# Reshaping a nanobody against a Halomonas DUF306 protein

A tryptophan sits in a loop of the target, a DUF306 domain-containing protein from Halomonas, offering a broad aromatic face with glutamates nearby. Beside it, strands supply a patch of mostly hydrophobic side chains. The binder was a 116-residue nanobody, numbered here sequentially along its chain.

Target sequence: MSNDSADLLYGRWAAEPAWCESDGEGTPITLSKGRFEGRENVCEMETSPVGESEWTAELQCSGEGMASSERLRMHVEDDAMTLTYLDRDGAVVSLTRCP

Starting nanobody: EVQLVESGGGLVQAGGSLGLSCSASGLTFGNYFMGWYRQAPGKQREFVARINGGGSTNYADTVKGRFTISRDNAKNTVYLQMNSLKPEDTAVYYCSSEVPLMGTYWGQGTLVTVSS

Predicted starting complex, target first:
């Protein structure tokens, strides 16, 4: 069994459970080592553990001809992720893991 | 299917007030940043106001103090109260729902015309 808890972070995540299998509505994001792939952007992702099943991430994104950055906190519990946008007043969004 | 339907647009005199609403379906409403953008003829769509699921708001400088965004999570509805309207507020106003970095859904728009 892997000792790398970051494996819990990786996978496909959707804002609505029903959208994990949908062809054109609600595109899941994909998290993998060093990478955050969103609907309209691709980001280099640097993660730092800050607790059990919790990370901060610094994203360097490119898309639509522009570069940007974003800081996130991500907490995974079972098949749920709590995504906190540190640069957006700590706003929180809940995602569900896609099979 | 996500649907955002705006209502409340119309013709109003400068200095007047108008309230817009946007009904959302097909999404878990409280999980989304809801917002209003506008597009005047010949211009790009611009940000007006945004409210996150917890109720924190942000406004464009050009509308701050005159416009108020709010949401009613029980009714899956977001509102934009527009006061002290000016002719330069004339635009098609679009409701949006967003999970940042994941995408934005748009309504069809409602026209607001402010006459002098």
């Amino acid at each position: 069994m892997s000792n790398d808890s970051a494996d819990l972070l990786y996978g496909r995540w959707a804002a609505e459970p029903a959208w994990c299998e949908s062809d054109g509505e609600g595109t899941p994001i994909t998290l993998s080592k060093g990478r955050f792939e969103g609907r309209e952007n691709v980001c280099e992702m640097e993660t730092s553990p800050v607790g059990e099943s919790e990370w901060t991430a610094e994203l360097q994104c490119s898309g639509e001809g522009m570069a940007s950055s974003e800081r996130l906190r991500m907490h995974v519990e079972d098949d749920a992720m709590t995504l906190t946008y540190l640069d957006r007043d700590g706003a929180v969004v809940s995602l569900t893991r896609c099979p | 299917e996500v649907q955002l339907v705006e209502s409340g647009g119309g013709l109003v005199q400068a200095g007047g007030s108008l309230g817009l609403s946007c009904s959302a379906s097909g999404l878990t409403f409280g999980n989304y940043f809801m917002g209003w953008y506008r597009q005047a003829p010949g211009k790009q769509r611009e940000f007006v106001a945004r409210i996150n699921g917890g109720g924190s708001t942000n406004y464009a400088d050009t509308v701050k103090g005159r416009f108020t965004i709010s949401r009613d999570n029980a009714k899956n509805t977001v509102y934009l109260q527009m006061n002290s309207l000016k002719p330069e507020d004339t635009a098609v106003y679009y409701c949006s729902s967003e999970v940042p970095l994941m995408g934005t859904y748009w309504g069809q728009g409602t026209l607001v015309t402010v006459s002098s």

At the start, the nanobody's Val2, Tyr32 and Tyr105 gathered around that tryptophan, Trp19. Its CDR1 loop hydrogen-bonded to the target's Glu16, while CDR3 residues 99 to 102 lay against the strands.

Every structure and outcome here comes from a computer prediction, with nothing measured in an assay. Each candidate carried one or two swaps in the nanobody and was compared with the parent, the best design up to that point.

## 1. V99I

Swapping Val99 for isoleucine in CDR3 was predicted to stabilize the complex. Both side chains rested against the target's Val93, though the nanobody's Leu101 lost its contact with target Leu72. Isoleucine keeps valine's branched shape and adds a carbon, which may fill the space better. This candidate became the parent.

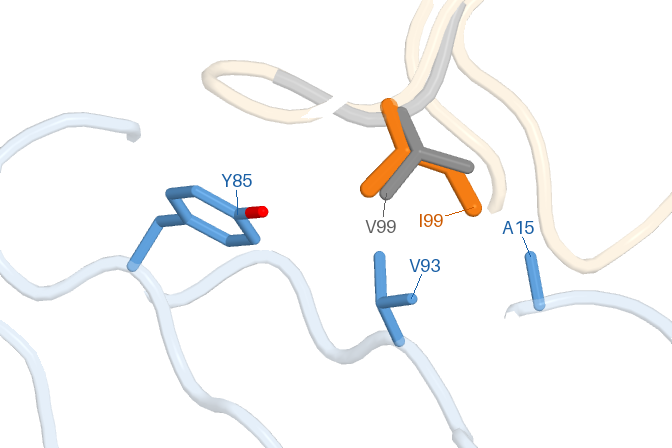
V99I beside the target's Ala15, Tyr85 and Val93, with the old side chain in gray, the new one in orange and target residues in blue. Dashes in these pictures mark polar contacts in a single prediction; a bond that most other predictions lack is treated as absent in the text.

## 2. I99T

With I99T, predicted affinity fell sharply. The model could no longer place the nanobody reliably. Threonine is also branched, but it is smaller and carries a hydroxyl, probably a poor partner for the target's nonpolar Val93.

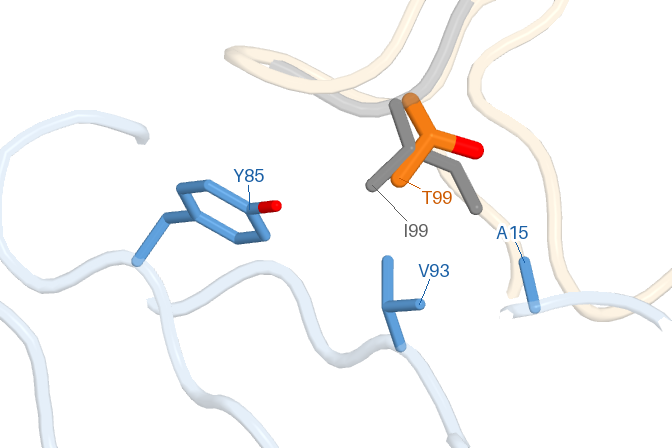
I99T with the target's Ala15, Tyr85 and Val93.

## 3. P100D

P100D, the next position along CDR3, was predicted to destabilize the complex severely. Proline had nestled against the target's Tyr85 and Arg88, with a backbone hydrogen bond to Tyr85. Aspartate might seem a natural match for that arginine, yet no trustworthy binding arrangement emerged.

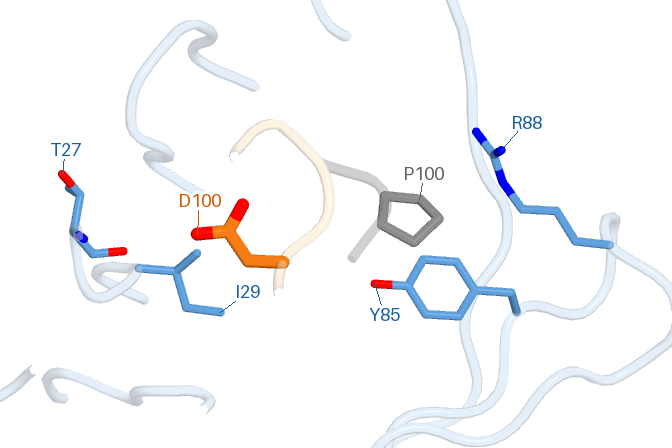
P100D laid onto the parent's pose, with the target's Thr27, Ile29, Tyr85 and Arg88.

## 4. N31Q and Y32T

Making N31Q and Y32T together in CDR1 brought a large drop in predicted affinity. Asn31 had touched the target's Val93 and Ser94 and hydrogen-bonded to the Ser94 backbone, whereas glutamine only grazed them. Threonine kept neither Tyr32's bond to target Glu16 nor its contact with Trp19. Either loss could have mattered.

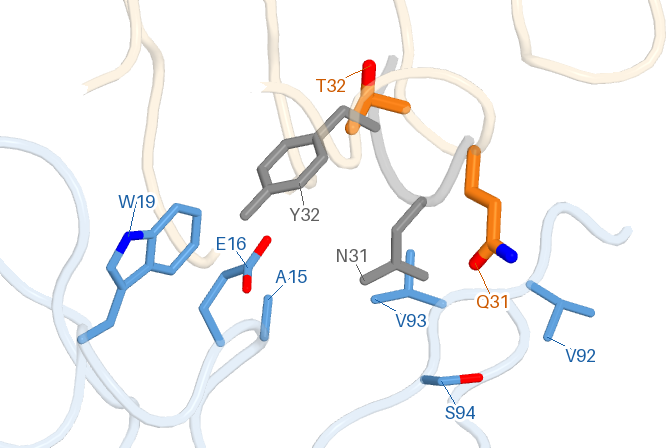
N31Q and Y32T with the target's Ala15, Glu16, Trp19, Val92, Val93 and Ser94.

## 5. T104W and Y105I

The CDR3 pair T104W and Y105I was predicted to leave the complex much less stable. Thr104 had no lasting contact, and tryptophan merely brushed the target's Glu25 and Arg39. Ile105 lay against target Trp19 and Glu25 but could not make tyrosine's hydrogen bond to the Gly26 backbone. That loss may have contributed, as may the added bulk.

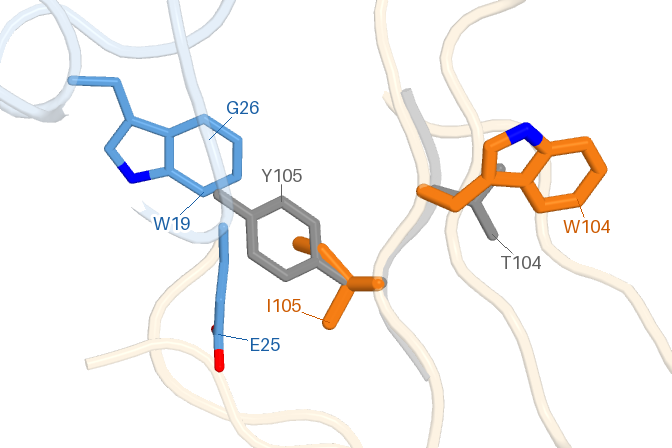
T104W and Y105I with the target's Trp19, Glu25 and Gly26.

## 6. P100I

Predicted affinity plunged with P100I. Where proline had met the target's Tyr85 and Arg88, isoleucine gave no dependable model of the complex. Hydrophobicity alone was apparently insufficient, which suggests that proline's ring helps hold CDR3 in shape.

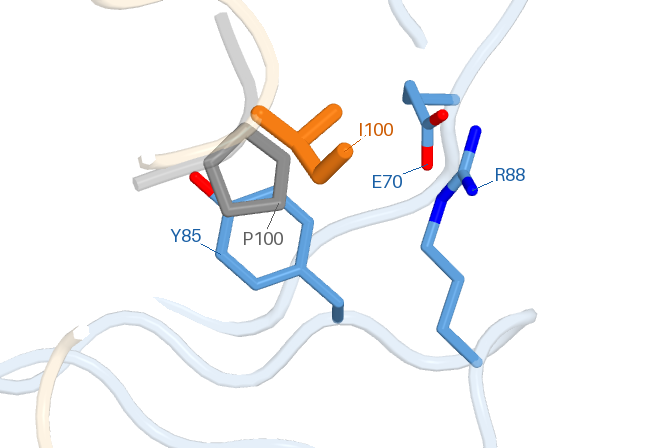
P100I with the target's Glu70, Tyr85 and Arg88.

## 7. L27T

L27T, in CDR1, was predicted to be strongly destabilizing. Leucine had hardly reached the target's Glu16, and threonine formed a hydrogen bond to it. However, the nanobody's Thr28 and Tyr32 each lost a bond to that glutamate, and Asn31 slipped off target Val93. Leucine may support the loop so that its neighbors can make their contacts.

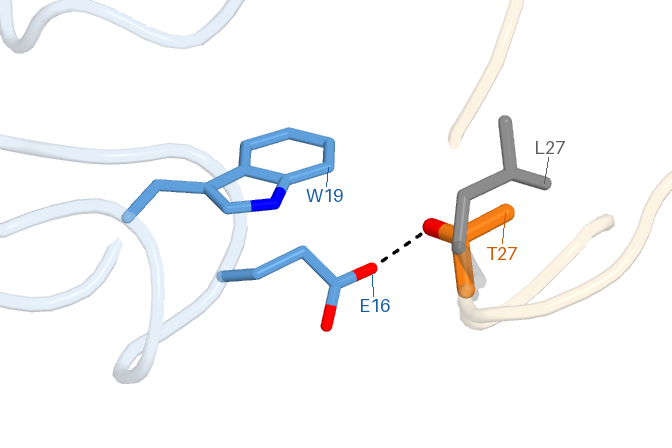
L27T with the target's Glu16 and Trp19.

## 8. G30T and Y105R

Predicted affinity rose when G30T in CDR1 was combined with Y105R in CDR3. Position 30 had no steady hold on the target before or after. Arg105 kept tyrosine's contact with target Trp19 and traded the Gly26 backbone bond for a salt bridge and a hydrogen bond to the backbone of Glu25.

Arginine suits such a spot, since it can lie along an aromatic ring while pairing with an acid. It is the likelier contributor, though neither swap was tested alone. Both were carried into the new parent.

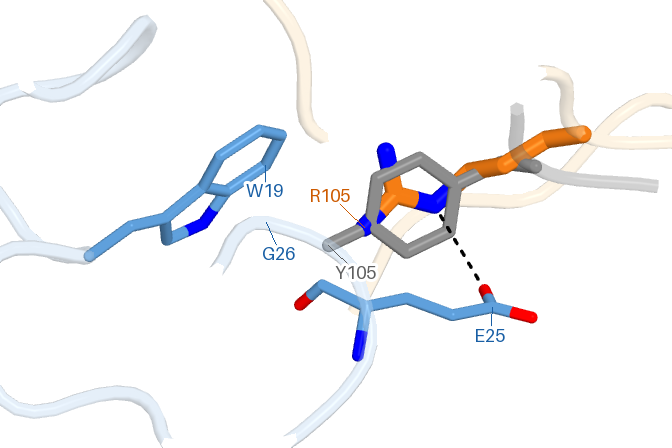
Y105R with the target's Trp19, Glu25 and Gly26.

## 9. G103L

G103L, in CDR3, left predicted affinity about level. Glycine had made no stable contact, while leucine reached the target's Trp19, Glu25 and Gly26. The nanobody's Met102 also gained contact with Trp19, but Val2 and Arg105 lost theirs, so gains and losses may have canceled. The parent stayed.

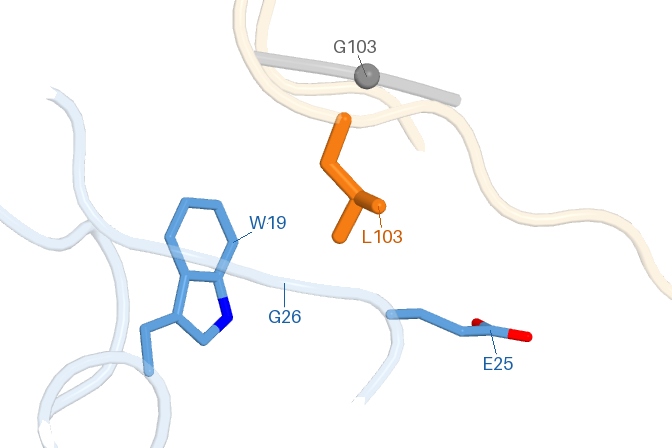
G103L with the target's Trp19, Glu25 and Gly26.

## 10. N52G and M102I

Together, N52G in CDR2 and M102I in CDR3 were predicted to destabilize the complex. Glycine gave up Asn52's contact with the target's Ala91. Isoleucine met target Ile29 and Leu95 just as methionine had, though its stiffer shape may fit differently. The cost cannot be assigned to either swap.

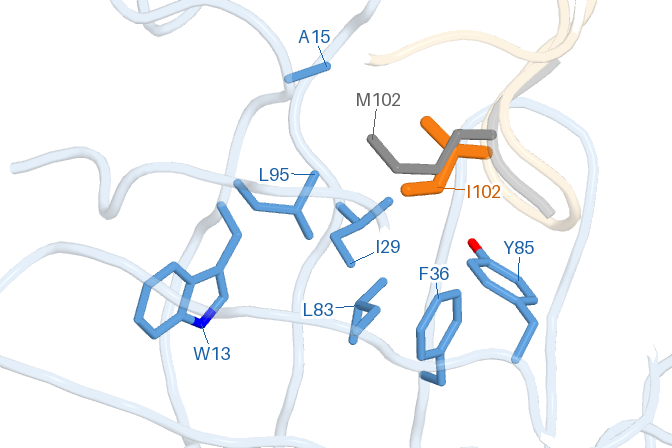
M102I with the target's Trp13, Ala15, Ile29, Phe36, Leu83, Tyr85 and Leu95.

## 11. T28N and R105Y

When T28N accompanied R105Y, a return to tyrosine, predicted affinity fell. Asn28 kept the backbone bond to the target's Glu16 but lost threonine's side-chain bond. Tyr105 touched target Trp19 and Glu25 and regained the Gly26 bond, without the salt bridge. This fits a useful role for arginine, although the CDR1 swap clouds the comparison.

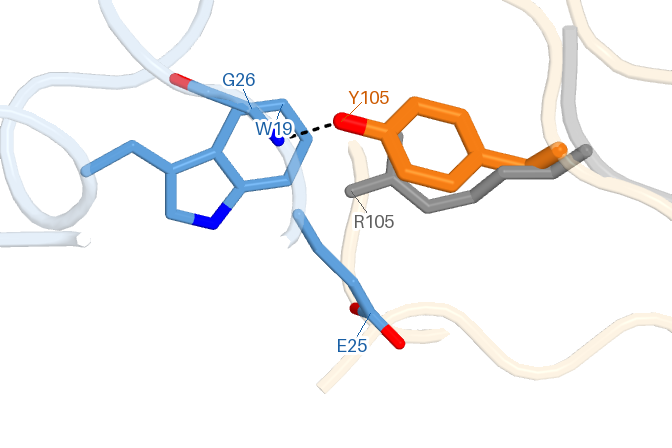
R105Y with the target's Trp19, Glu25 and Gly26.

## 12. I99K

I99K was predicted to destabilize the complex greatly. Isoleucine had sat against the target's Val93, and with lysine the nanobody's placement became uncertain. Like the threonine result, this suggests that the spot has little tolerance for polar groups.

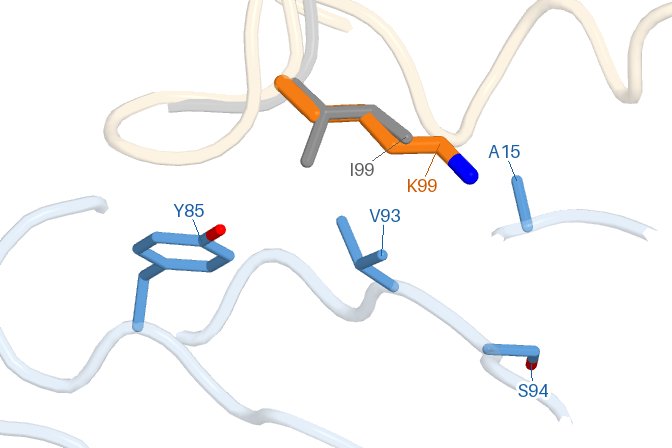
I99K with the target's Ala15, Tyr85, Val93 and Ser94.

## 13. P100I

Tried on the parent that now carried Thr30 and Arg105, P100I again sent predicted affinity steeply down. No reliable arrangement replaced proline's fit against the target's Tyr85 and Arg88, so the newer swaps evidently could not compensate.

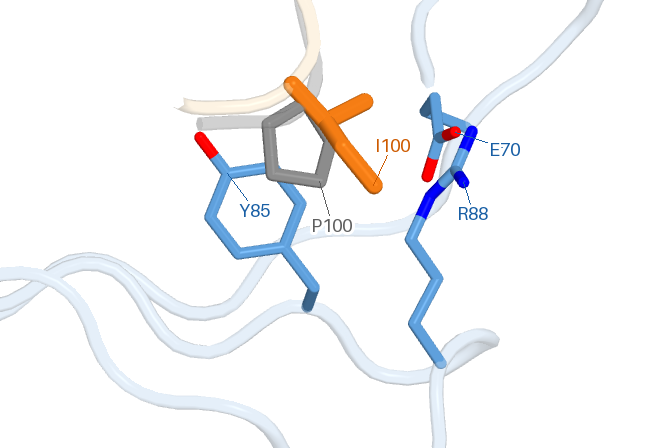
P100I in the newer parent, with the target's Glu70, Tyr85 and Arg88.

## 14. P100Y

For P100Y, the prediction was a far less stable complex. An aromatic ring could in principle stack with the target's Tyr85 or Arg88, but the model found no convincing way to seat the nanobody. Acidic, aliphatic and aromatic replacements had now fared alike, pointing to proline's compact, constrained shape as the likely need.

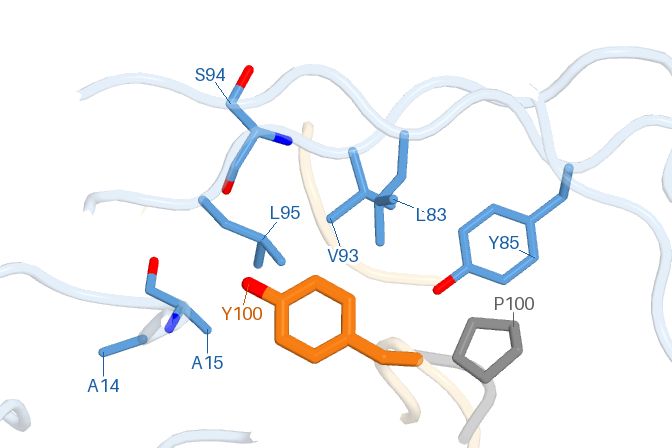
P100Y laid onto the parent's pose, with the target's Ala14, Ala15, Leu83, Tyr85, Val93, Ser94 and Leu95.

## 15. N58K and G103L

Pairing N58K in CDR2 with G103L made little difference to predicted affinity. Neither residue at position 58 engaged the target consistently. Leu103 reached target Trp19, which glycine had not, and so did the nanobody's Ile99, while Val2 and Arg105 again lost touch with it. Contacts seemed merely to be redistributed, and the parent was kept.

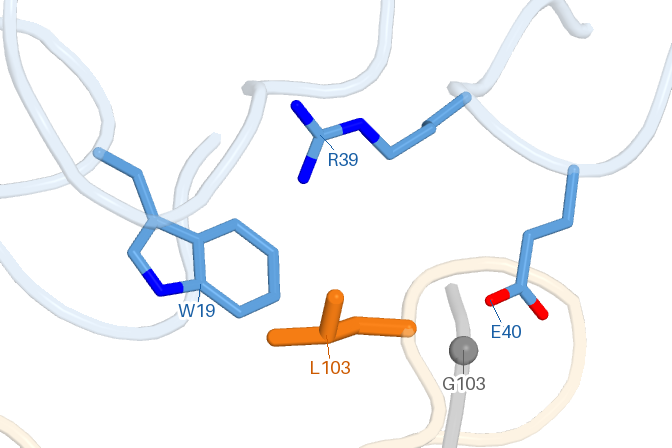
G103L with the target's Trp19, Arg39 and Glu40.

## 16. Y32F and L101K

The predicted stability of the complex held roughly steady with Y32F and L101K. Phenylalanine kept the contact with the target's Trp19 but lacked the hydroxyl that had bonded to Glu16.

Like leucine, Lys101 lay against target Phe36 and Glu70, probably using its long hydrocarbon stem. It also reached Cys61 and hydrogen-bonded to Ser68, but lost a backbone bond to Asn41 and brought its charge near the positive Arg88. These effects may have balanced out, and neither swap was retained.

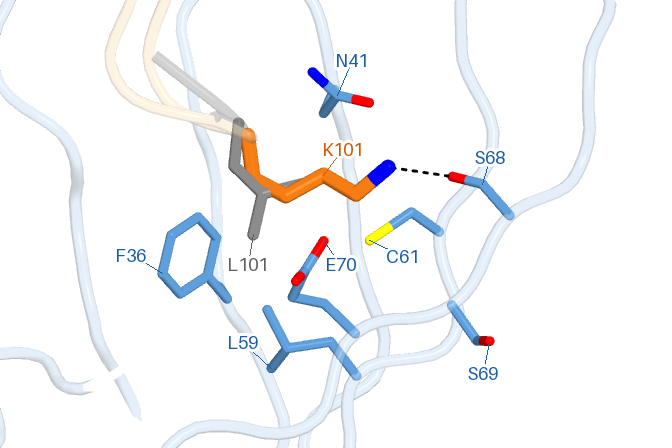
L101K with the target's Phe36, Asn41, Leu59, Cys61, Ser68, Ser69 and Glu70.

## 17. Y32R and I99L

Y32R combined with I99L lowered predicted affinity drastically. The parent's tyrosine had engaged the target's Glu16 and Trp19, and its isoleucine had met Val93, but this candidate yielded no credible placement. Losing the aromatic ring, moving the branch point at position 99, or both could be responsible.

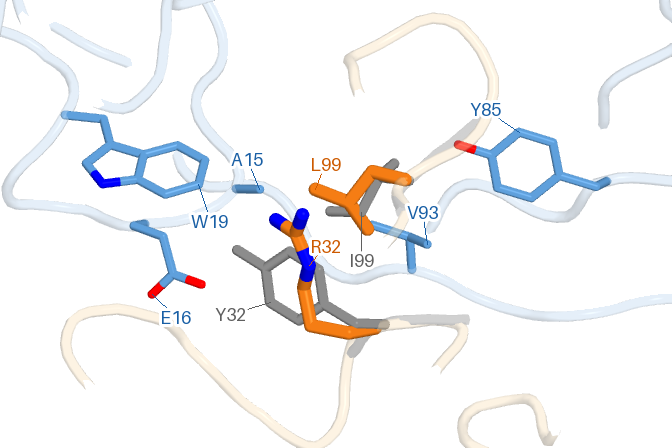
Y32R and I99L with the target's Ala15, Glu16, Trp19, Tyr85 and Val93.

## What this target wants from a binder

Candidate 8 was the best overall, carrying G30T, V99I and Y105R. Its modelled interface was confident, and its predicted affinity was far above that of the start.

Final nanobody: EVQLVESGGGLVQAGGSLGLSCSASGLTFTNYFMGWYRQAPGKQREFVARINGGGSTNYADTVKGRFTISRDNAKNTVYLQMNSLKPEDTAVYYCSSEIPLMGTRWGQGTLVTVSS

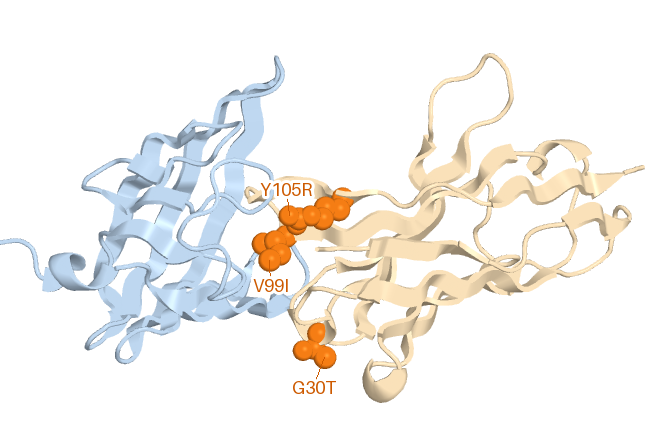
The final complex, with the target in pale blue, the nanobody in pale orange and side chains that differ from the start as orange spheres.

The predictions favor a closely fitted CDR3: isoleucine at 99 against the target's Val93, and proline at 100 against Tyr85 and Arg88. The nanobody's Leu101 covers target Phe36 and Glu70, with lysine seemingly tolerated, and Met102 supplies a flexible nonpolar chain for Ile29 and Leu95. At 105, arginine appears to serve both target Trp19 and Glu25, though that evidence comes from paired swaps.

In CDR1, the predictions favor keeping Leu27 and, less certainly, Thr28 for the target's Glu16, Asn31 for the Ser94 backbone, and an aromatic ring at 32 for Trp19. The nanobody's Phe33 and Asn52 extend the interface to target Ala91.

The clearest things to avoid are polar or charged side chains at 99 and replacements for Pro100. New contacts also deserve caution when they displace existing ones: around the target's Trp19 they brought no predicted gain, and at Glu16 the exchange came with a large predicted loss.